Interviewer: What is the target?

Designer: A response regulator receiver domain-containing protein from Ekhidna. The site spans a helix near its start and a strand, loop and helix near its end. All structures and binding outcomes here are computed, not measured.

Interviewer: The target sequence is: MLIDDDDIVNSINSVIIKHAKFADEVDTINNVPNALEFLNEAKSKGNSPDVIFLDLNMPGLDGWDFMDEYEKLEIKESSKVVMLTSSISSKDEERAASSNYITAFISKPLSPELLESIYESHLA

The starting 80-residue minibinder is: GLEYYRKEVEKELENADSYRIFAEGETIKPSDGKEYYLSVIMFEKDGEKYLLTSVMPVDPNAKDVEITIYNLYKEDQLVN

Predicted structure:
């Protein structure tokens, strides 16, 4: 699952994820409310995503707003959350490190090597 | 058009030692309803890895190809 307000970035990341064979299907959502609704529907069908790639910097409701609501959900441990940012700040890094629900905090872009690292470290 | 788009993308790869094409001139339709040509190409130059991403609107009047090149940086940023 990809959560990013930039539909072009979602398309780019989908291409990379599929080509690296990290996943056959990639769901893309461009705002926090729709992402939360998608996760609730996926839970009712037993199809919660294995991995959520979450953009930190989104207008309106951002990646932290998503995490605040996600942590209230019964499925909050069903998915590995990987936060993405265009620029890593020490404050955001420290907040991510203190969370029990954030698997990784990385800078964009995604790459096949980064996906392999995530797979080996957290999904194998 | 598509040929113009592909030529502009190919210019950026002229000096690459090798490349791997993930997408080249594929048409995508994001949620804004507009169509774009998309390329996603990884290339190597002088022992470094790069990611090229490019887009151009599918519009007969569009002439600006947006190309972004990232130096791929491997960094362990494990949390918990």

How do they meet?

Designer: Binder strands cover target Ile8, Ile12, Val15, Ile16, Pro109 and Pro112. At the edges, binder Ser31 hydrogen-bonds to target Asp7 and Asn30, and binder Lys49 forms a salt bridge with target Glu113. This is our first parent, the best design so far, on which edits are made.

Interviewer: What does R20K+A23K+P30A+K49A do?

Designer: Predicted stability is about unchanged, so the parent stays. Binder Ala49 loses the salt bridge and Ala30 only grazes target Asp7, while Lys23 still rests on target Val15. The bridge seems dispensable in this combination.

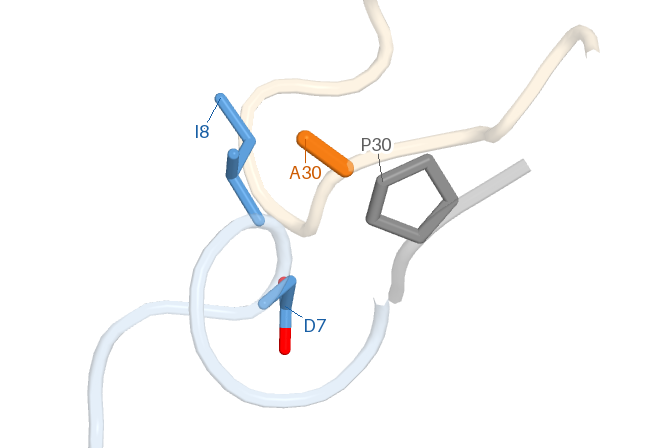
P30A beside target Asp7 and Ile8, with the old side chain gray, the new one orange and target residues blue. In every panel, a dashed line is a polar contact in that particular model; the text goes by what most predictions agree on, which may be fewer bonds.

Interviewer: And E75Y+Q77E+V79I+N80Q?

Designer: This is also predicted to be neutral, and isn't kept. Binder Tyr75 gains packing on target Ser107, Lys108, Pro109 and Leu114, but position 79 stops packing on target Phe105. The changes may offset each other.

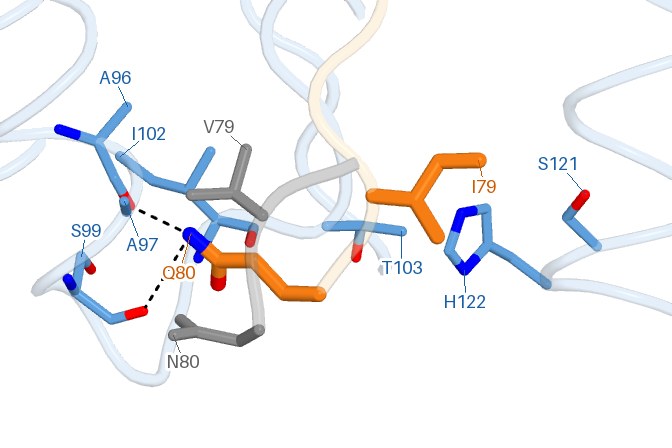
N80Q and V79I with target Ala96, Ala97, Ile102, Thr103 and His122.

Interviewer: What about S31G+E75Q+L78H+V79T?

Designer: The complex is predicted to be about as stable, leaving the parent in place. Binder Gly31 gives up the bonds to target Asp7 and Asn30, and central packing thins. New hydrogen bonds may compensate: binder Gln75 to the backbone of target Ser107 and Pro109, and binder His78 to target Glu93 and Phe105.

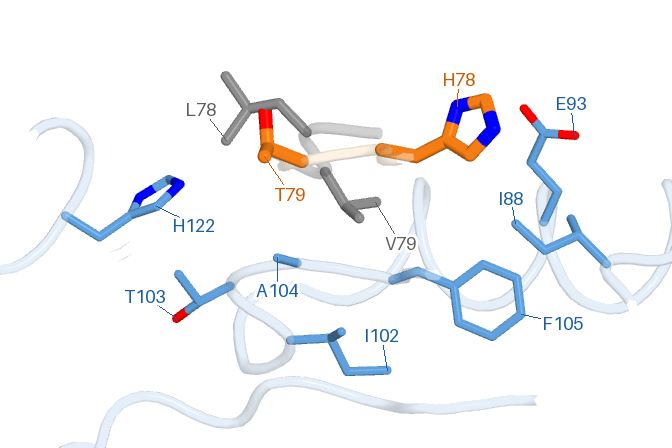
L78H and V79T with target Glu93, Ala104, Phe105 and His122.

Interviewer: How does I21N+T53Y+Y70L+E75M fare?

Designer: It is predicted to destabilize the complex and is dropped. Binder positions 53 and 70 still meet target Ile12 and Pro109, and the tail gains hydrogen bonds, so the contacts don't explain it. Tyrosine might be too bulky at 53.

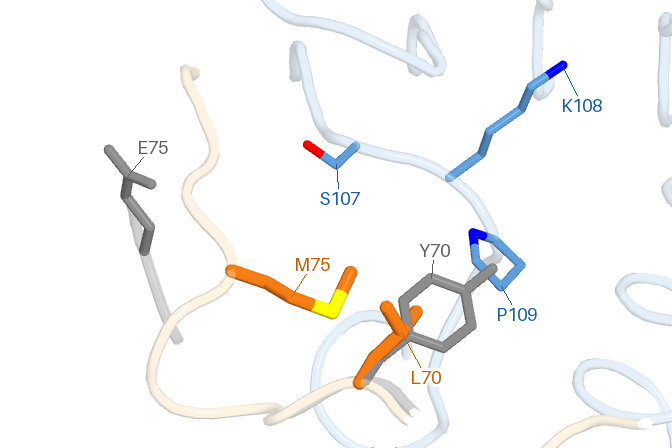
E75M and Y70L with target Ser107, Lys108 and Pro109, the old binder overlaid on the new pose.

Interviewer: And R20Q+M42R?

Designer: Destabilization is predicted, so the parent stands. Binder Met42 packed on target Pro112, which arginine only brushes. The pose shifts, and binder Phe22 leaves target Ile16. A charged side chain probably suits this nonpolar patch poorly.

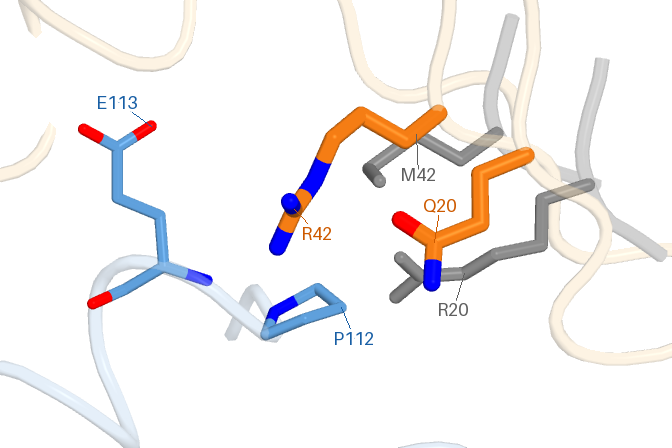
M42R and R20Q with target Pro112 and Glu113.

Interviewer: What happens with F22M?

Designer: It is predicted to stabilize the complex and becomes the parent. In the binder's first strand, methionine touches the same target residues as phenylalanine: Ile16, His19 and Pro112. This lone edit earns the credit, perhaps because a flexible chain fits between them better than a rigid ring.

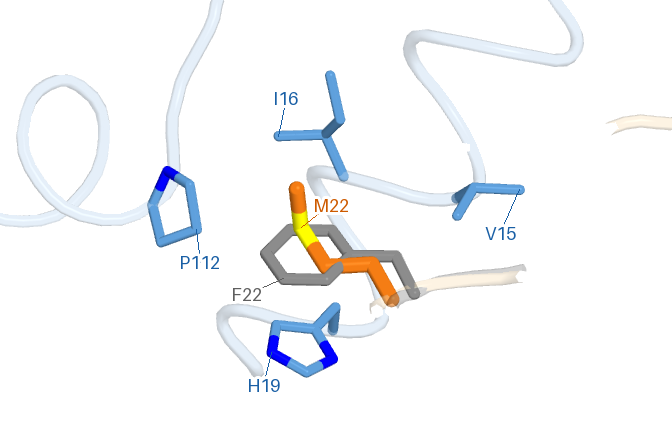
F22M among target Val15, Ile16, His19 and Pro112.

Interviewer: What about Y36F+D76N?

Designer: Predicted stability hardly moves, and neither edit is kept. Binder Phe36 packs on target Ile8, where tyrosine had no steady contact in this parent. Binder Asn76, like the aspartate, only skims the target.

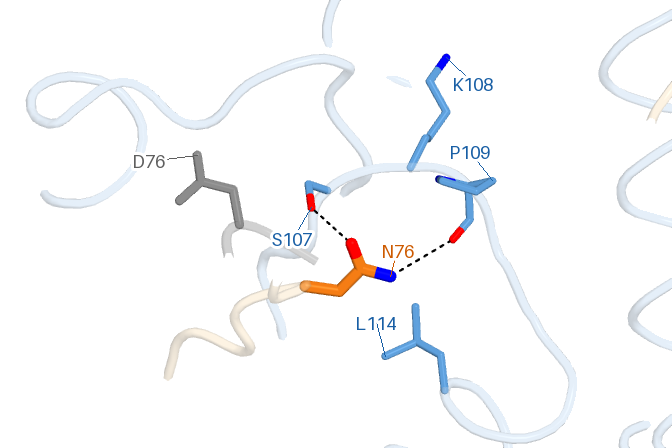
D76N near target Ser107, Pro109 and Leu114, the old binder overlaid on the new pose.

Interviewer: And V40I+L78Q?

Designer: The pair is predicted to destabilize the complex and is discarded. Binder Ile40 keeps valine's partners, target Ile12, Val15 and Ile16, but binder Leu38 loses target Ser11, possibly through crowding. Binder Gln78 trades packing on target Ile106 for hydrogen bonds with Glu93 and Phe105.

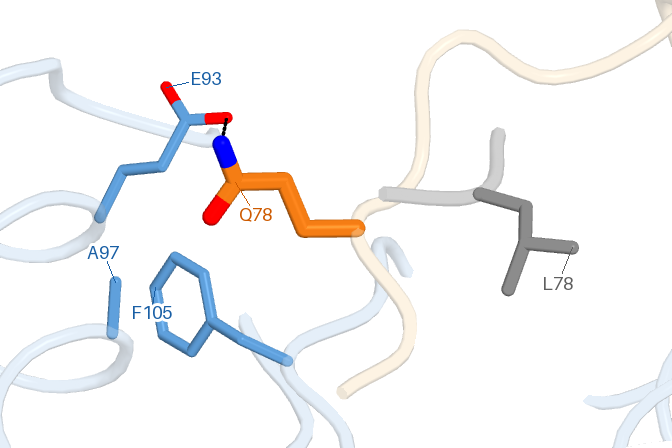
L78Q with target Glu93, Ala97 and Phe105, the old binder overlaid on the new pose.

Interviewer: What does E26V+L38T do?

Designer: It is predicted to destabilize the complex severely and is set aside. No reliable pose emerges, so new contacts can't be read. Binder Glu26 only grazed target Val15, whereas Leu38 packed on target Ser11 and Ile12, making the loss of leucine the likelier cause.

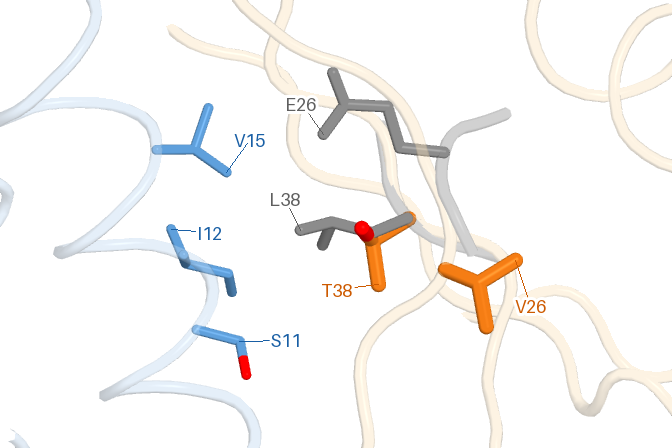
L38T and E26V with target Ser11, Ile12 and Val15, the variant overlaid on the earlier pose.

Interviewer: How about P30G+S31N?

Designer: These edits are predicted to stabilize the complex, and both carry forward. In the binder's loop, Asn31 replaces serine's bonds to target Asp7 and Asn30 with bonds to the backbone of Asp5 and Asp7. Binder Gly30 touches little, but its flexibility may help the amide settle. Binder Ile28 also gains target Ile8.

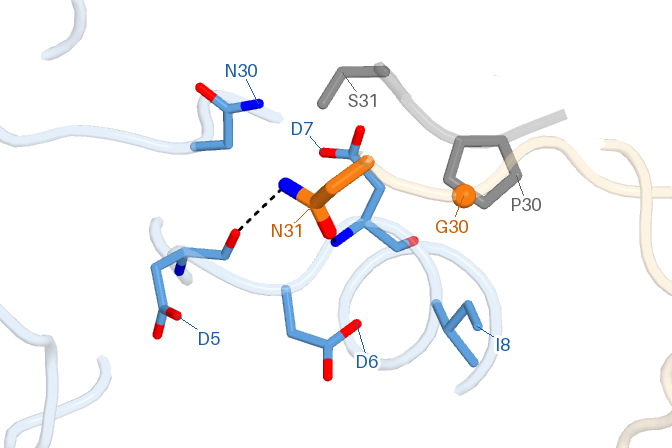
S31N and P30G with target Asp5, Asp6, Asp7, Ile8 and Asn30, the old binder overlaid on the new pose.

Interviewer: And M22Y+I28M+K29A+M42Y?

Designer: That set is predicted to destabilize the complex, so the parent remains. Binder Tyr22 gains a backbone hydrogen bond to target His19 but loses Ile16, consistent with a ring fitting less well. Binder positions 28 and 42 keep their partners, while Arg20 loses the salt bridge it has formed with target Glu113.

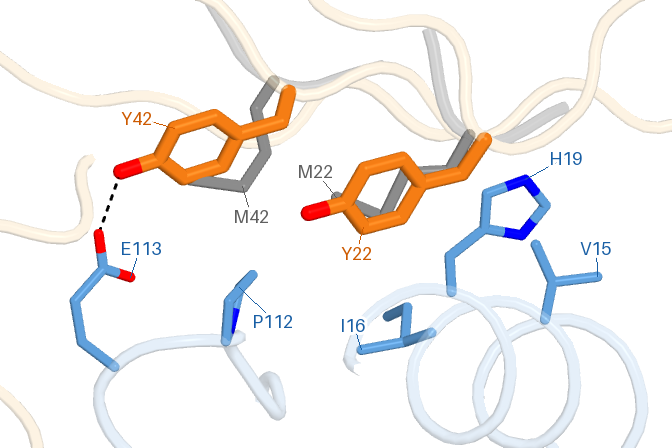
M22Y and M42Y with target Ile16, His19, Pro112 and Glu113.

Interviewer: What comes of R20E+E24D+I41V+E75N?

Designer: Stabilization of the complex is predicted, making this the parent. Binder Glu20 exchanges arginine's bridge to target Glu113 for a hydrogen bond to target His19, a natural partner for a carboxylate. Binder positions 24 and 41 make no steady contact, and Asn75 just brushes the target. Glu20 is a plausible contributor, but it isn't isolated.

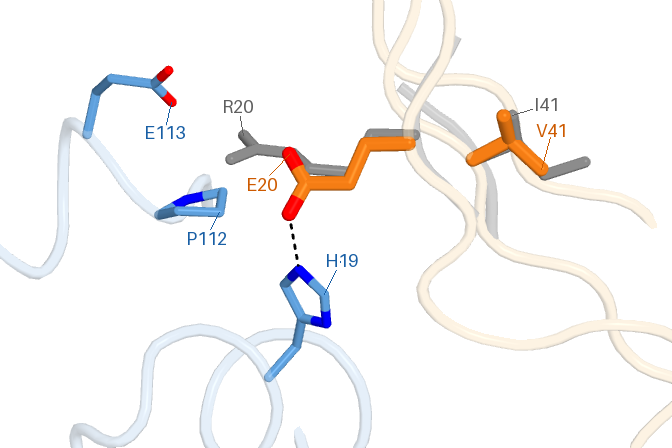
R20E and I41V with target His19, Pro112 and Glu113.

Interviewer: And K29Q+L38N+D76F+N80D?

Designer: It is predicted to destabilize the complex and isn't retained. Binder Phe76 gains target Leu114 and Ser117, and binder Asp80 bonds to target His122. However, binder Asn38 loses leucine's packing on target Ser11 and Ile12. As with threonine, a smaller polar residue seems to cover this spot poorly.

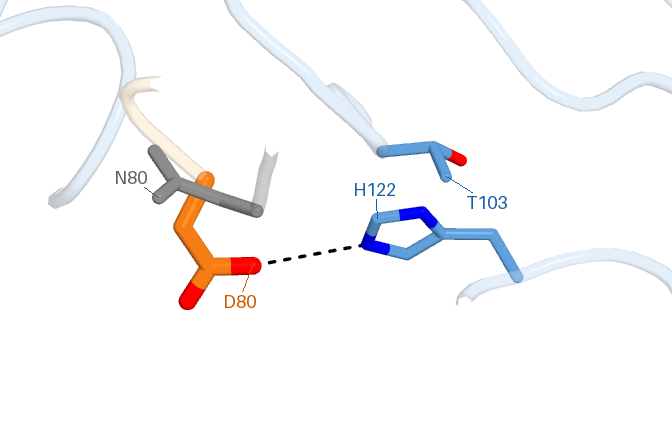
N80D with target Thr103 and His122.

Interviewer: What about I28F+L78W?

Designer: These are predicted to destabilize the complex, and the parent holds. Binder Phe28 adds target Asp7, and binder Trp78 spreads over target Ala96, Ala97, Ala104 and Phe105. Yet binder Asn31 loses its bond to target Asp7's backbone, and binder Tyr36 leaves target Ile8. The added bulk may disturb neighbors.

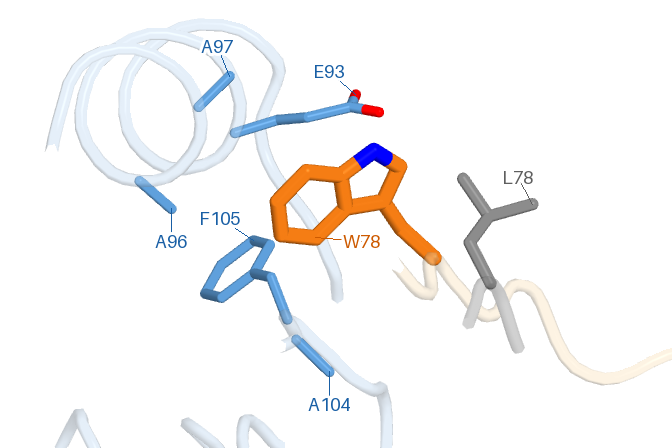
L78W with target Ala96, Ala97, Ala104 and Phe105.

Interviewer: How does A23Y+N31H+K49E+L78V turn out?

Designer: It is predicted to destabilize the complex greatly and is dropped. Binder Glu49 puts a negative charge beside target Glu113, replacing attraction with likely repulsion. Binder His31 loses asparagine's bonds to the backbone of target Asp5 and Asp7. Either could matter. Binder Tyr23 stays on target Val15, and Val78 packs on target Ile88 and Phe105.

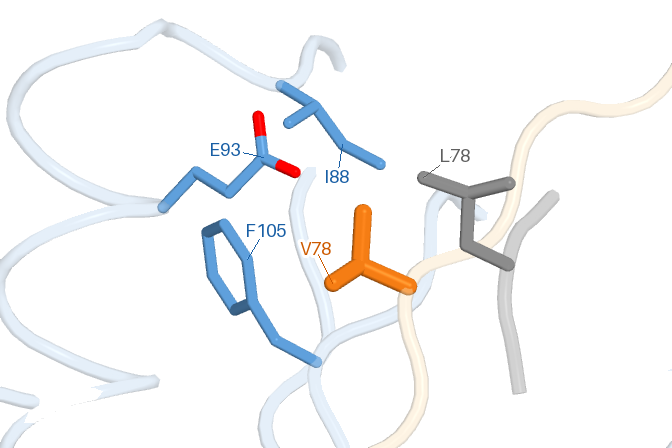
L78V with target Ile88, Glu93 and Phe105.

Interviewer: And K45R+E48V+Y73D+Q77N?

Designer: This design is predicted to stabilize the complex and takes over as parent. Binder positions 45, 48 and 73 make no steady contact, and Asn77 loses glutamine's bonds to the backbone of target Ser107 and Pro109. But the pose shifts: binder Leu72 and Asp76 pack on target Glu113, and Asp76 makes a backbone hydrogen bond to target Ser111. The benefit may be indirect.

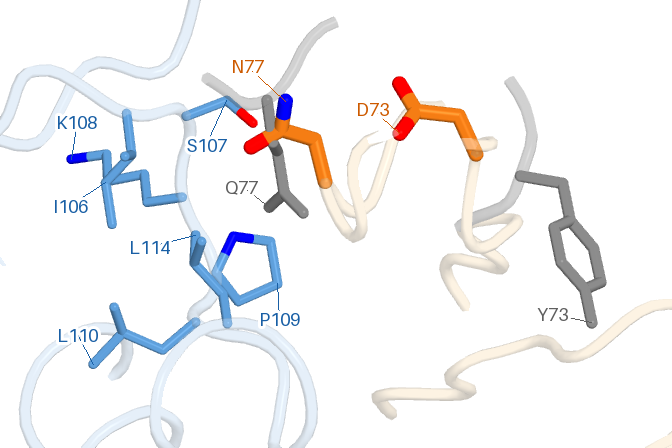
Q77N and Y73D with target Ile106, Ser107, Pro109 and Leu114.

Interviewer: What does M22A+K49R+T53L+L78H do?

Designer: It is predicted to destabilize the complex and isn't adopted. Binder Ala22 no longer reaches target Ile16, though Arg49 keeps the salt bridge and Leu53 stays on target Ile12. Binder His78 leaves target Pro109 and Ser111 for Ile88, Glu93 and Phe105. The pose moves, undoing the new contacts of binder Leu72 and Asp76.

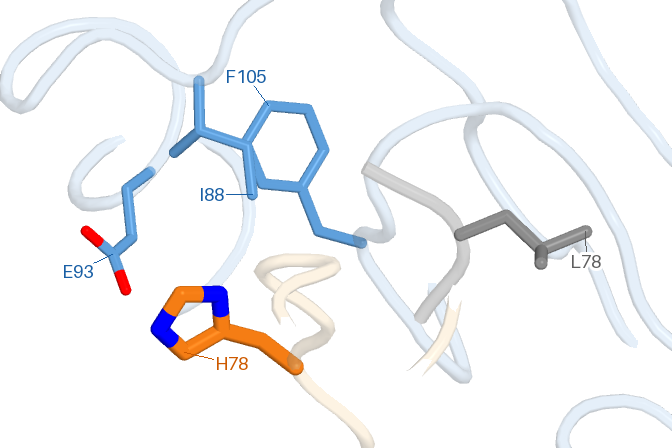
L78H with target Ile88, Glu93 and Phe105, the old binder overlaid on the new pose.

Interviewer: Which design is best overall?

Designer: The one combining F22M, P30G+S31N, R20E+E24D+I41V+E75N and K45R+E48V+Y73D+Q77N. It is predicted to stabilize the complex greatly relative to the start, with a confidently modelled interface.

Its sequence is: GLEYYRKEVEKELENADSYEIMADGETIKGNDGKEYYLSVVMFERDGVKYLLTSVMPVDPNAKDVEITIYNLDKNDNLVN

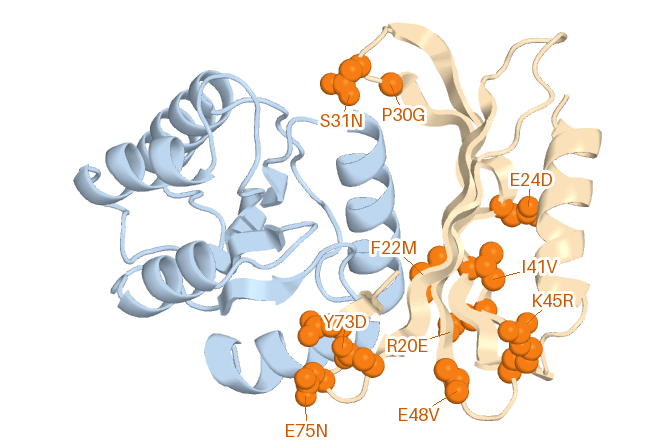
The whole final complex, target pale blue and binder pale orange, with side chains that differ from the start as orange spheres.

Interviewer: What does this target want from a binder?

Designer: The predictions favor a largely nonpolar face of moderate-sized side chains. Binder Met22, Ala23, Ile28, Tyr36, Leu38, Val40 and Thr53 cover the target helix from Ile8 to His19, while binder Leu51, Tyr70 and Leu78 cover target Pro109. At the rim, they favor an amide at binder 31 for the backbone of target Asp5 and Asp7, glutamate at 20 for target His19, lysine at 49 for target Glu113, and Asp76 against target Ser111.

They argue against rings or alanine at binder 22, small polar residues at 38, arginine at 42 and an acid at 49. Drawing binder 78 toward target Phe105 never brings a predicted gain. Only F22M is isolated, so the other preferences are inferences from grouped edits.